# Reshaping a minibinder for a heme oxygenase

The target is the biliverdin-producing heme oxygenase from Sphingomonadales.

Target sequence: MIAPSSARQALRRQTASDHDRVDQAYSTFDLRSRAGYRAFLRAQADPFLAVEAAIDRFDPAAILPDWPTRRRADLLREDLSDLGEPEPDPALLEIGAAERALGAIYVLEGSRLGGAMLARSVPPDLPGRFIRSTPAPQRWRTLIGLLDEHLVTPMQRDAAVDAAKEVFALFANSAERQKRTNDVE

Starting minibinder: KPKNKFMALLYVLSDLDISKEKSLDEGLDEMMKKFLEYTGGEVTEEQREEAAEVFREWLEALFKEEKKQ

Predicted complex (target, then binder):
């Protein structure tokens, strides 16, 4: 029995179906329209703010000192405010361990390049602080190195995978709720 | 509706091992190859062009950061 060669490969493989669910749920938003873009940001808001707040409460400085530079919650809040949306009401998420923090951060940071692609569809006169927040490649390389350094045992990898699955579920559930509201259009 | 273009980007980055010795063109070719392998080639030309632009921007930023050293 051969384990995956790296933690980042294990995370990718073991969350693939969770990732596909999120992709399907978010694919229905028409980002070329104000209404579709607004719905997309609403769907992102509750899970994104919940996950960032949970990471902040865990305080990952010992394993990821540059975490404060990776925050995007304020950008998202500003964009929603410009669109006239109410303050988000995020669910609670508990992290409680470094391995779980890494799994959650993996999901948030892994979404940045998809966001960059999606941003090309958003009309330029709409607020785009969140979606145009392009990742610095060095931060991604630092993160995947830390995944491999800190997620060595199967138990450590399982904790990160479980946290990543929880985060993906928050995003998918939120998009599916927003889709139901949007489908009455 | 083409599946997975947004998430294919993550899979490319998760499996990517771009060495500092690769040129921008070599890195882009490798990223595009992985993207097409993951999607099974089932992407529109527009989706291919979007992915290539996103990958090029990522590589340019990566190489720019390495020059600061």
């Amino acid at each position: 029995m051969i384990a995956p060669s790296s933690a980042r490969q294990a995370l990718r493989r073991q969350t693939a179906s969770d990732h596909d669910r999120v992709d399907q749920a978010y694919s229905t938003f028409d980002l070329r329209s104000r209404a579709g873009y607004r719905a997309f940001l609403r769907a992102q808001a509750d899970p994104f703010l919940a996950v960032e707040a949970a990471i902040d409460r865990f305080d990952p400085a010992a394993i990821l000192p540059d975490w404060p530079t990776r925050r995007r919650a304020d950008l998202l809040r500003e964009d929603l405010s410009d669109l006239g949306e109410p303050e988000p009401d995020p669910a609670l998420l508990e992290i409680g361990a470094a391995e779980r923090a890494l799994g959650a951060i993996y999901v948030l940071e892994g979404s940045r390049l998809g966001g960059a692609m999606l941003a090309r569809s958003v009309p330029p006169d709409l607020p785009g602080r969140f979606i145009r927040s392009t990742p610095a490649p060095q931060r991604w390389r630092t993160l995947i190195g830390l995944l491999d350094e800190h997620l060595v045992t199967p138990m450590q990898r399982d904790a990160a995978v479980d946290a990543a699955k929880e985060v993906f579920a928050l995003f998918a559930n939120s998009a599916e709720r927003q889709k139901r509201t949007n489908d009455v259009e | 509706k083409p599946k997975n273009k947004f998430m294919a980007l993550l899979y490319v980055l998760s499996d990517l091992d771009i060495s500092k010795e690769k040129s921008l063109d070599e890195g882009l070719d490798e990223m595009m190859k992985k993207f097409l392998e993951y999607t099974g080639g089932e992407v529109t030309e527009e989706q291919r062009e979007e992915a290539a632009e996103v990958f090029r921007e990522w590589l340019e930023a990566l190489f720019k950061e390495e020059k600061k050293q």

All structures here are computed, so every effect on binding is a prediction rather than a measurement.

## 1. S14Y and L16W

What happens when the binder gains two aromatic side chains through S14→Y/L16→W, in helix 1 and the loop after it? Predicted binding is reduced. Binder S14 lies against target R12 and hydrogen bonds to Y106. The tyrosine instead reaches target H19, G110, L113 and W140, bonding to the G110 backbone, while binder L9 loses L113 and binder L10 loses G110. The ring may be competing with its neighbors for space. Position 16 only grazes target R8 with either side chain. The starting design remains the current lead.

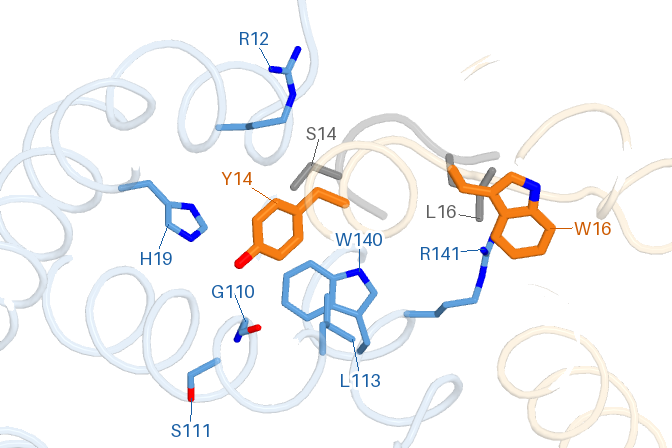
S14→Y/L16→W near target R12, H19, G110, L113 and W140, with old side chains in gray, new ones in orange and target residues in blue. Throughout, dashed lines are the polar contacts of just the one model drawn; the text goes by what most predictions agree on, which may be fewer bonds.

## 2. S14W, W58I and E65L

How does S14→W/W58→I/E65→L, which alters helices 1 and 3 together, fare? The predicted loss is large. This mutant cannot be placed reliably on the target, so its new contacts are unknown. In the current lead, W58 covers target L113 and P137, and E65 hydrogen bonds to the Q138 backbone. Isoleucine offers less surface, leucine has no side-chain hydrogen bonds, and tryptophan may crowd position 14. Any of these could contribute.

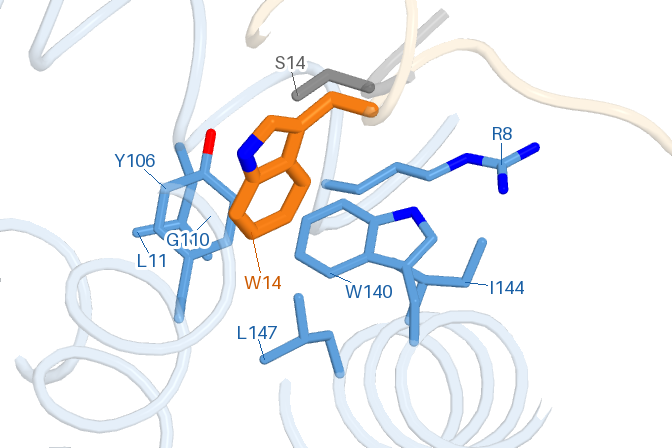
S14→W laid onto the earlier design's pose, with target R8, Y106, W140 and I144.

## 3. D17L

What does D17→L do in the loop after helix 1? Predicted binding is much weaker, and no dependable bound structure emerges. Binder D17 only brushes target R8, so its contacts do not explain the result. Aspartate often stabilizes turns, and it may help shape this loop.

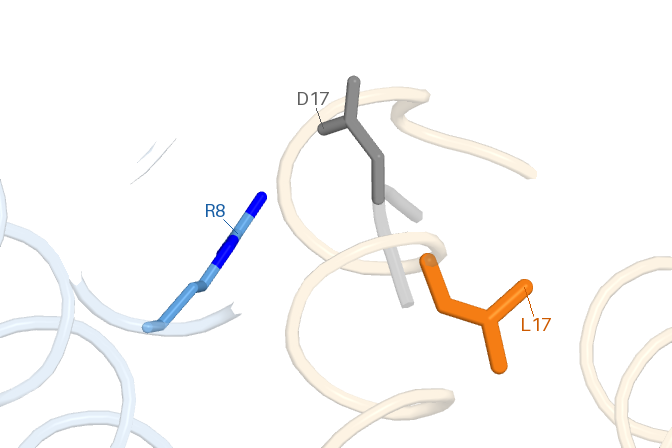
D17→L laid onto the earlier design's pose, beside target R8.

## 4. V54L and E57R

How does helix 3 respond to V54→L/E57→R? The modelled interaction gets weaker. Binder V54 fits against target L113, A116 and M117, whereas the longer leucine keeps only M117, and neighboring binder F55 loses L113. Meanwhile, the salt bridge from E57 to target R120 gives way to two positive charges close together. Poorer packing and repulsion are both plausible causes.

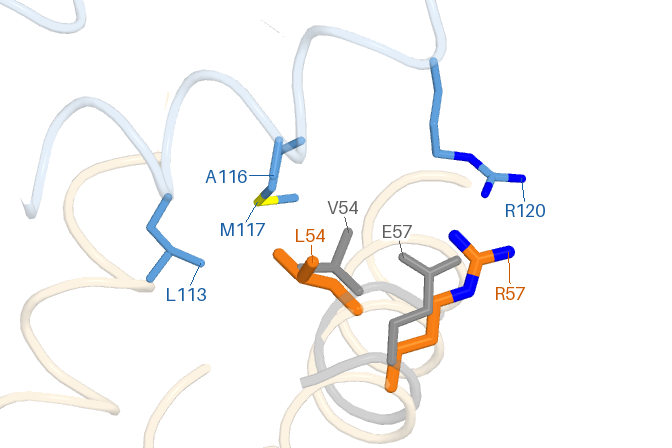
V54→L/E57→R with target L113, A116, M117 and R120.

## 5. K1Y, L16Q and L62M

What comes of K1→Y/L16→Q/L62→M, at the N-terminus, in the loop after helix 1 and in helix 3? This mutant is disfavored by the calculation. Position 1 still skims target S27, Q16 gives up a faint contact with R8, and M62 meets P137 and R141 just as leucine does. Elsewhere the binder even adds contacts, including a hydrogen bond from Y11 to target R12. The contacts leave this loss unexplained.

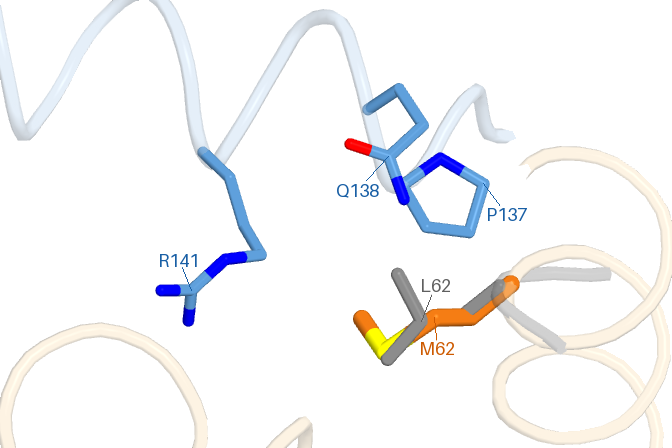
L62→M with target P137, Q138 and R141.

## 6. A51L and F55M

Does it matter if hydrophobic bulk shifts along helix 3 through A51→L/F55→M? Predicted binding is weaker. Leucine reaches target M117 more fully than alanine does, but M55 fails to keep the phenylalanine's contact with L113. The rigid ring may be worth more than the added packing, although neither mutation is tried alone. The starting design is still the current lead.

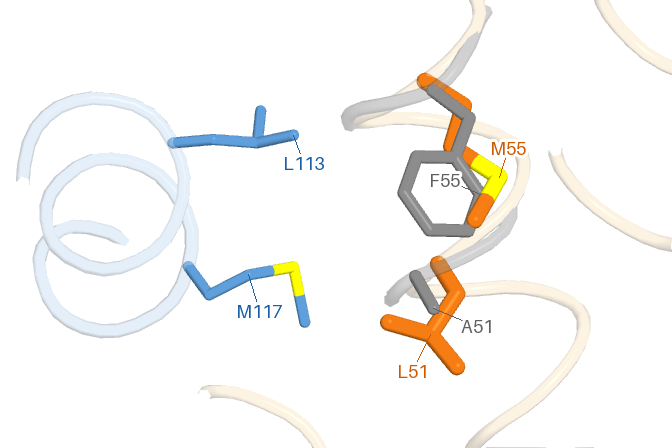
A51→L/F55→M with target L113 and M117.

## 7. K5P, E50A and A61Q

What is the effect of K5→P/E50→A/A61→Q, with one mutation in the N-terminal loop and two in helix 3? Predicted binding is improved. Binder A50 settles against target M117, which the glutamate hardly reaches, while P5 largely gives up the lysine's contact with that same residue. Q61 keeps the contact with target P137. Alanine may suit the nonpolar methionine, and proline may stiffen the loop, but the credit cannot be divided. All three mutations pass into the current lead.

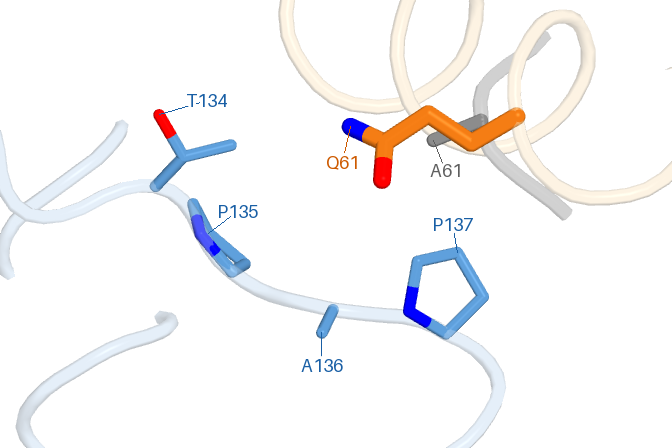
A61→Q beside target T134, P135, A136 and P137.

## 8. L9R and E46D

How do L9→R/E46→D, in helices 1 and 3, affect the complex? Predicted binding is sharply reduced. Binder L9 rests on target L113 and M117, whereas arginine lies against G110 and L113, where its charge may be poorly accommodated. The shorter D46 loses the salt bridge that E46 makes with target R32, and binder A50 loses M117. A new contact between binder F6 and target F40 does not make up the difference, and the current lead stands.

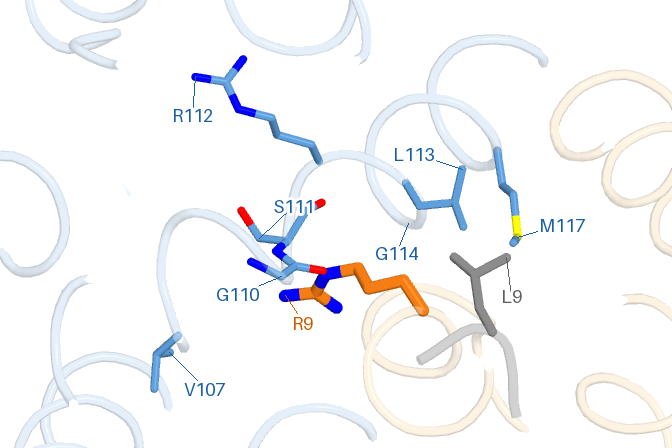
L9→R with target G110, R112, L113, G114 and M117.

## 9. L9Q and A50Q

What about glutamine in both helix 1 and helix 3, through L9→Q/A50→Q? The modelled interaction gets stronger. Binder Q9 sits against target G110 and L113 and hydrogen bonds to the backbone of E109, R112 and L113. Its neutral amide can both donate and accept hydrogen bonds, which may suit this stretch better than leucine or arginine does. Position 50 switches from target M117 to R120, and binder F6 gains F40. This mutant becomes the current lead, with both glutamines.

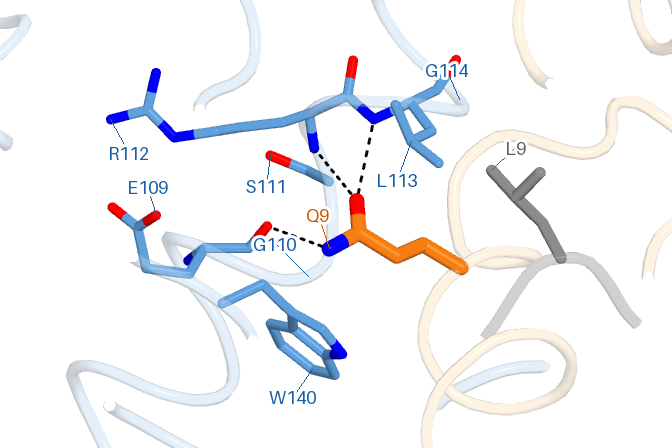
L9→Q with target E109, G110, R112, L113 and W140.

## 10. Y11K

What follows when Y11→K puts a positive charge in helix 1? The result is a predicted loss. Lysine keeps the tyrosine's contact with target R12, adds H19 and forms a salt bridge with D20. However, binder K3 loses its own bridge to D20, binder Q9 loses its bond to the E109 backbone, and binder F6 leaves F40. The new ion pair seems to replace an existing one while unsettling other contacts, so Y11 stays.

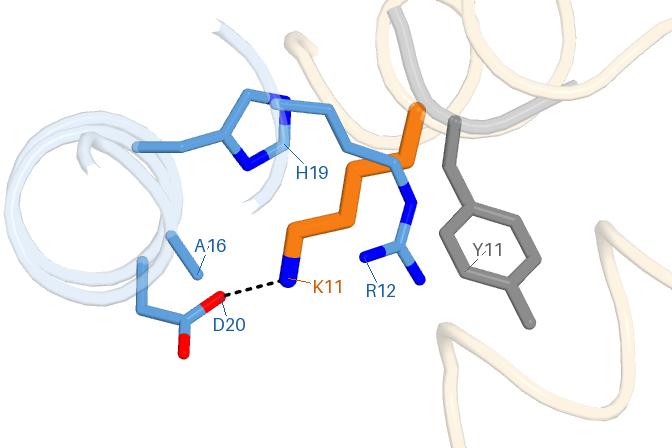
Y11→K with target R12, A16, H19 and D20.

## 11. M7S, Q50A and K67A

How does the binder fare with the smaller side chains of M7→S/Q50→A/K67→A, in the N-terminal loop and helix 3? Predicted binding is reduced. Binder M7 nestles among target H19, V22, D23, S111 and F168. Serine hydrogen bonds to H19 and D23 but no longer reaches V22, S111 or F168, and binder F6 loses Y26. Position 50 still meets target R120, and position 67 has no lasting contact in either form. The lost methionine packing is the likeliest cause, but the combination leaves that open.

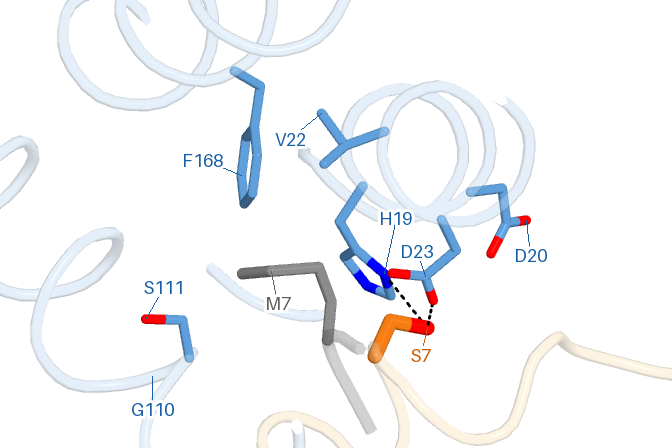
M7→S with target H19, V22, D23, S111 and F168.

## 12. K1M and M7S

What if the serine comes with a different first residue, as K1→M/M7→S? Predicted binding is far weaker. Neither lysine nor methionine at position 1 stays in touch with the target. S7 again trades broad packing for hydrogen bonds to target H19 and D23, and binder F6 again loses Y26. The repeated pattern casts more suspicion on the serine.

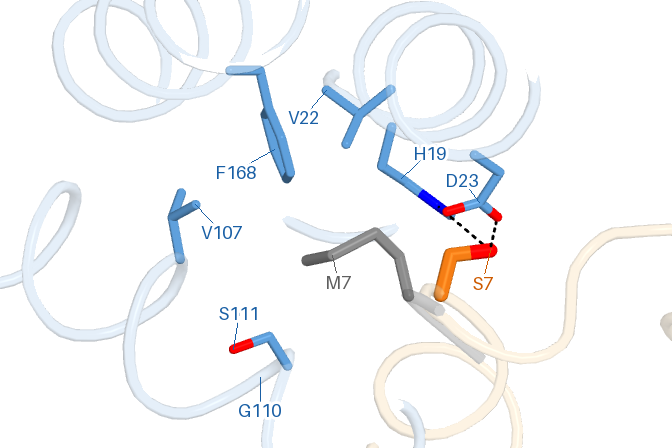
M7→S among target H19, V22, D23, V107 and F168.

## 13. M31F, L62I and E65K

What does M31→F/L62→I/E65→K do from helices 2 and 3? The calculation strongly disfavors it. Isoleucine keeps target P137 but loses the leucine's contact with R141. K65 forfeits the glutamate's hydrogen bond to the Q138 backbone, and binder Q9 loses its bond to the R112 backbone. Position 31 stays off the interface, so any effect there is probably on the binder's own packing. No single mutation can be blamed, and the current lead is kept.

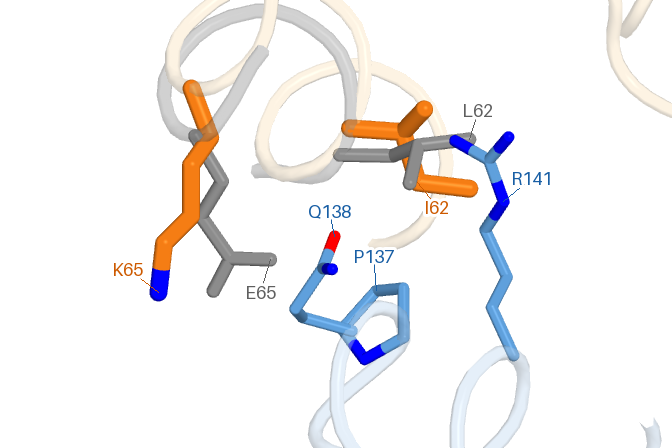
L62→I/E65→K with target P137, Q138 and R141.

## 14. Q50A

What does Q50→A do alone in helix 3? It gives a predicted gain and becomes the current lead. Position 50 moves from target R120 back to M117, suggesting that a small nonpolar side chain seats this helix better. The binder's N-terminal loop also gains contacts: K3 with target Q24, N4 with S27 and F6 with Q44.

This mutant differs from mutant 7 only by L9→Q, so that glutamine accounts for the predicted advantage between them.

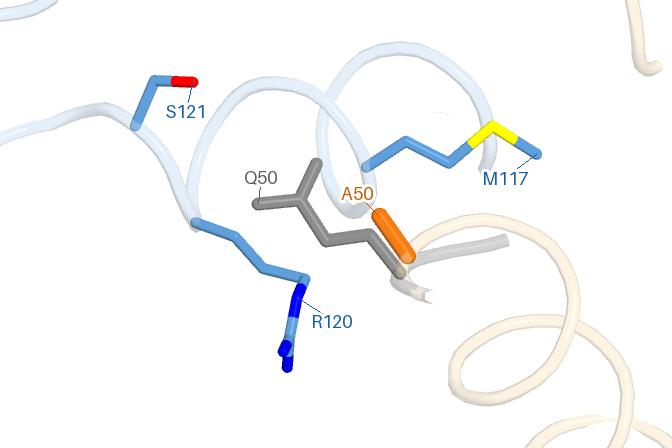
Q50→A with target M117, R120 and S121.

## 15. M7S

And how does M7→S behave by itself in the N-terminal loop? The modelled interaction gets much weaker. Serine hydrogen bonds to target H19 and D23 but gives up V22, S111 and F168. Nearby, binder F6 loses Y26 and G114, and binder K3 loses Q24. Here the loss belongs to this one mutation. Methionine probably fills a largely nonpolar site and steadies the loop in a way that small polar contacts cannot. M7 stays.

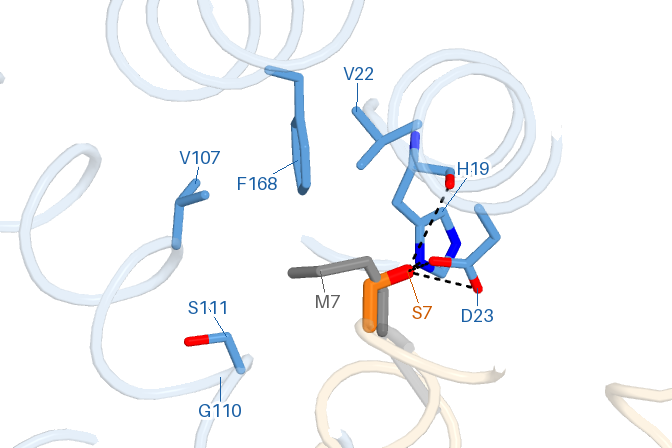
M7→S alone, with target H19, V22, D23, S111 and F168.

## 16. V12A

What happens when V12→A trims a side chain in helix 1? There is a large predicted loss. Neither residue makes lasting contact with the target, yet binder K3 loses target Q24, F6 loses G114 and A50 loses M117. The effect appears indirect: valine may support the fold that positions these residues. The current lead keeps V12.

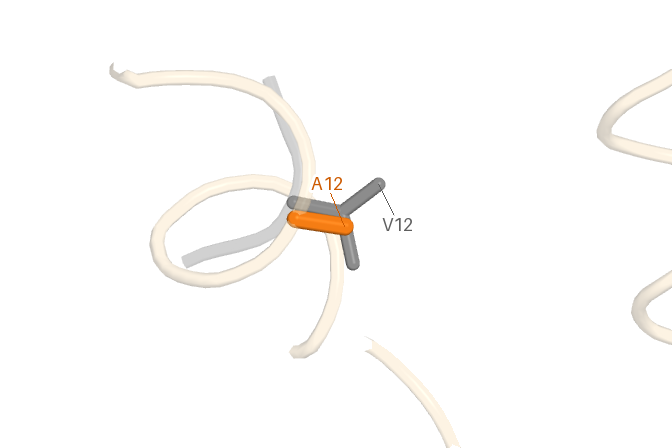
V12→A, with no target residue close enough to be drawn.

## The resulting design

The best design is mutant 14, which carries K5→P/L9→Q/E50→A/A61→Q relative to the start. Its predicted binding is far stronger than the starting design's, and its interface is modelled with confidence.

Final sequence: KPKNPFMAQLYVLSDLDISKEKSLDEGLDEMMKKFLEYTGGEVTEEQREAAAEVFREWLEQLFKEEKKQ

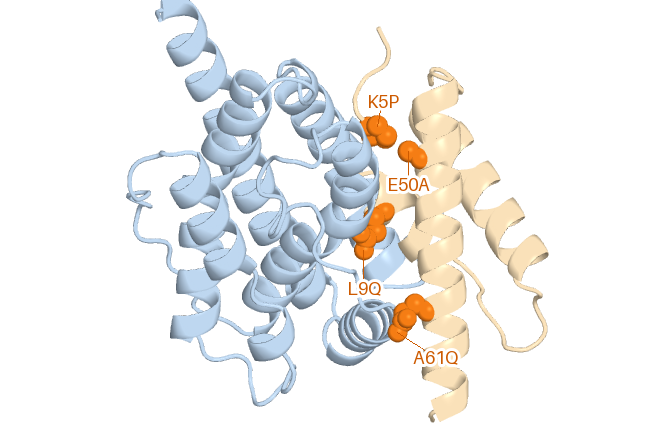
The whole final complex, with the target in pale blue, the binder in pale orange and side chains that differ from the start as orange spheres.

## What this target wants

The predictions favor large hydrophobic side chains in the binder's N-terminal loop. F6 lies among target V22, Y26, F40 and L118, while M7 reaches H19, V22 and F168. In helix 1, they favor a neutral amide at position 9 to hydrogen bond with the target backbone around E109 to L113. Binder L10 and L13, never varied, add nonpolar contact with target W140.

Along helix 3, the favored design keeps a small alanine at position 50 against target M117, with V54, F55 and W58 covering L113, and L62 against P137 and R141. Acidic binder residues meet the surrounding target arginines: D15 with R12, E46 with R32, E53 with R120 and E66 with R141. Binder E65 bonds to the Q138 backbone.

The predictions argue most directly against M7→S, Y11→K, V12→A, D17→L and glutamine at position 50. Aromatic bulk at 14, arginine at 9 or 57, and replacements for F55 or E65 also warrant caution, though they appear only in combinations. Overall, the calculations favor preserving close packing and the residues that seem to support it, because a new hydrogen bond or salt bridge can cost more than it adds.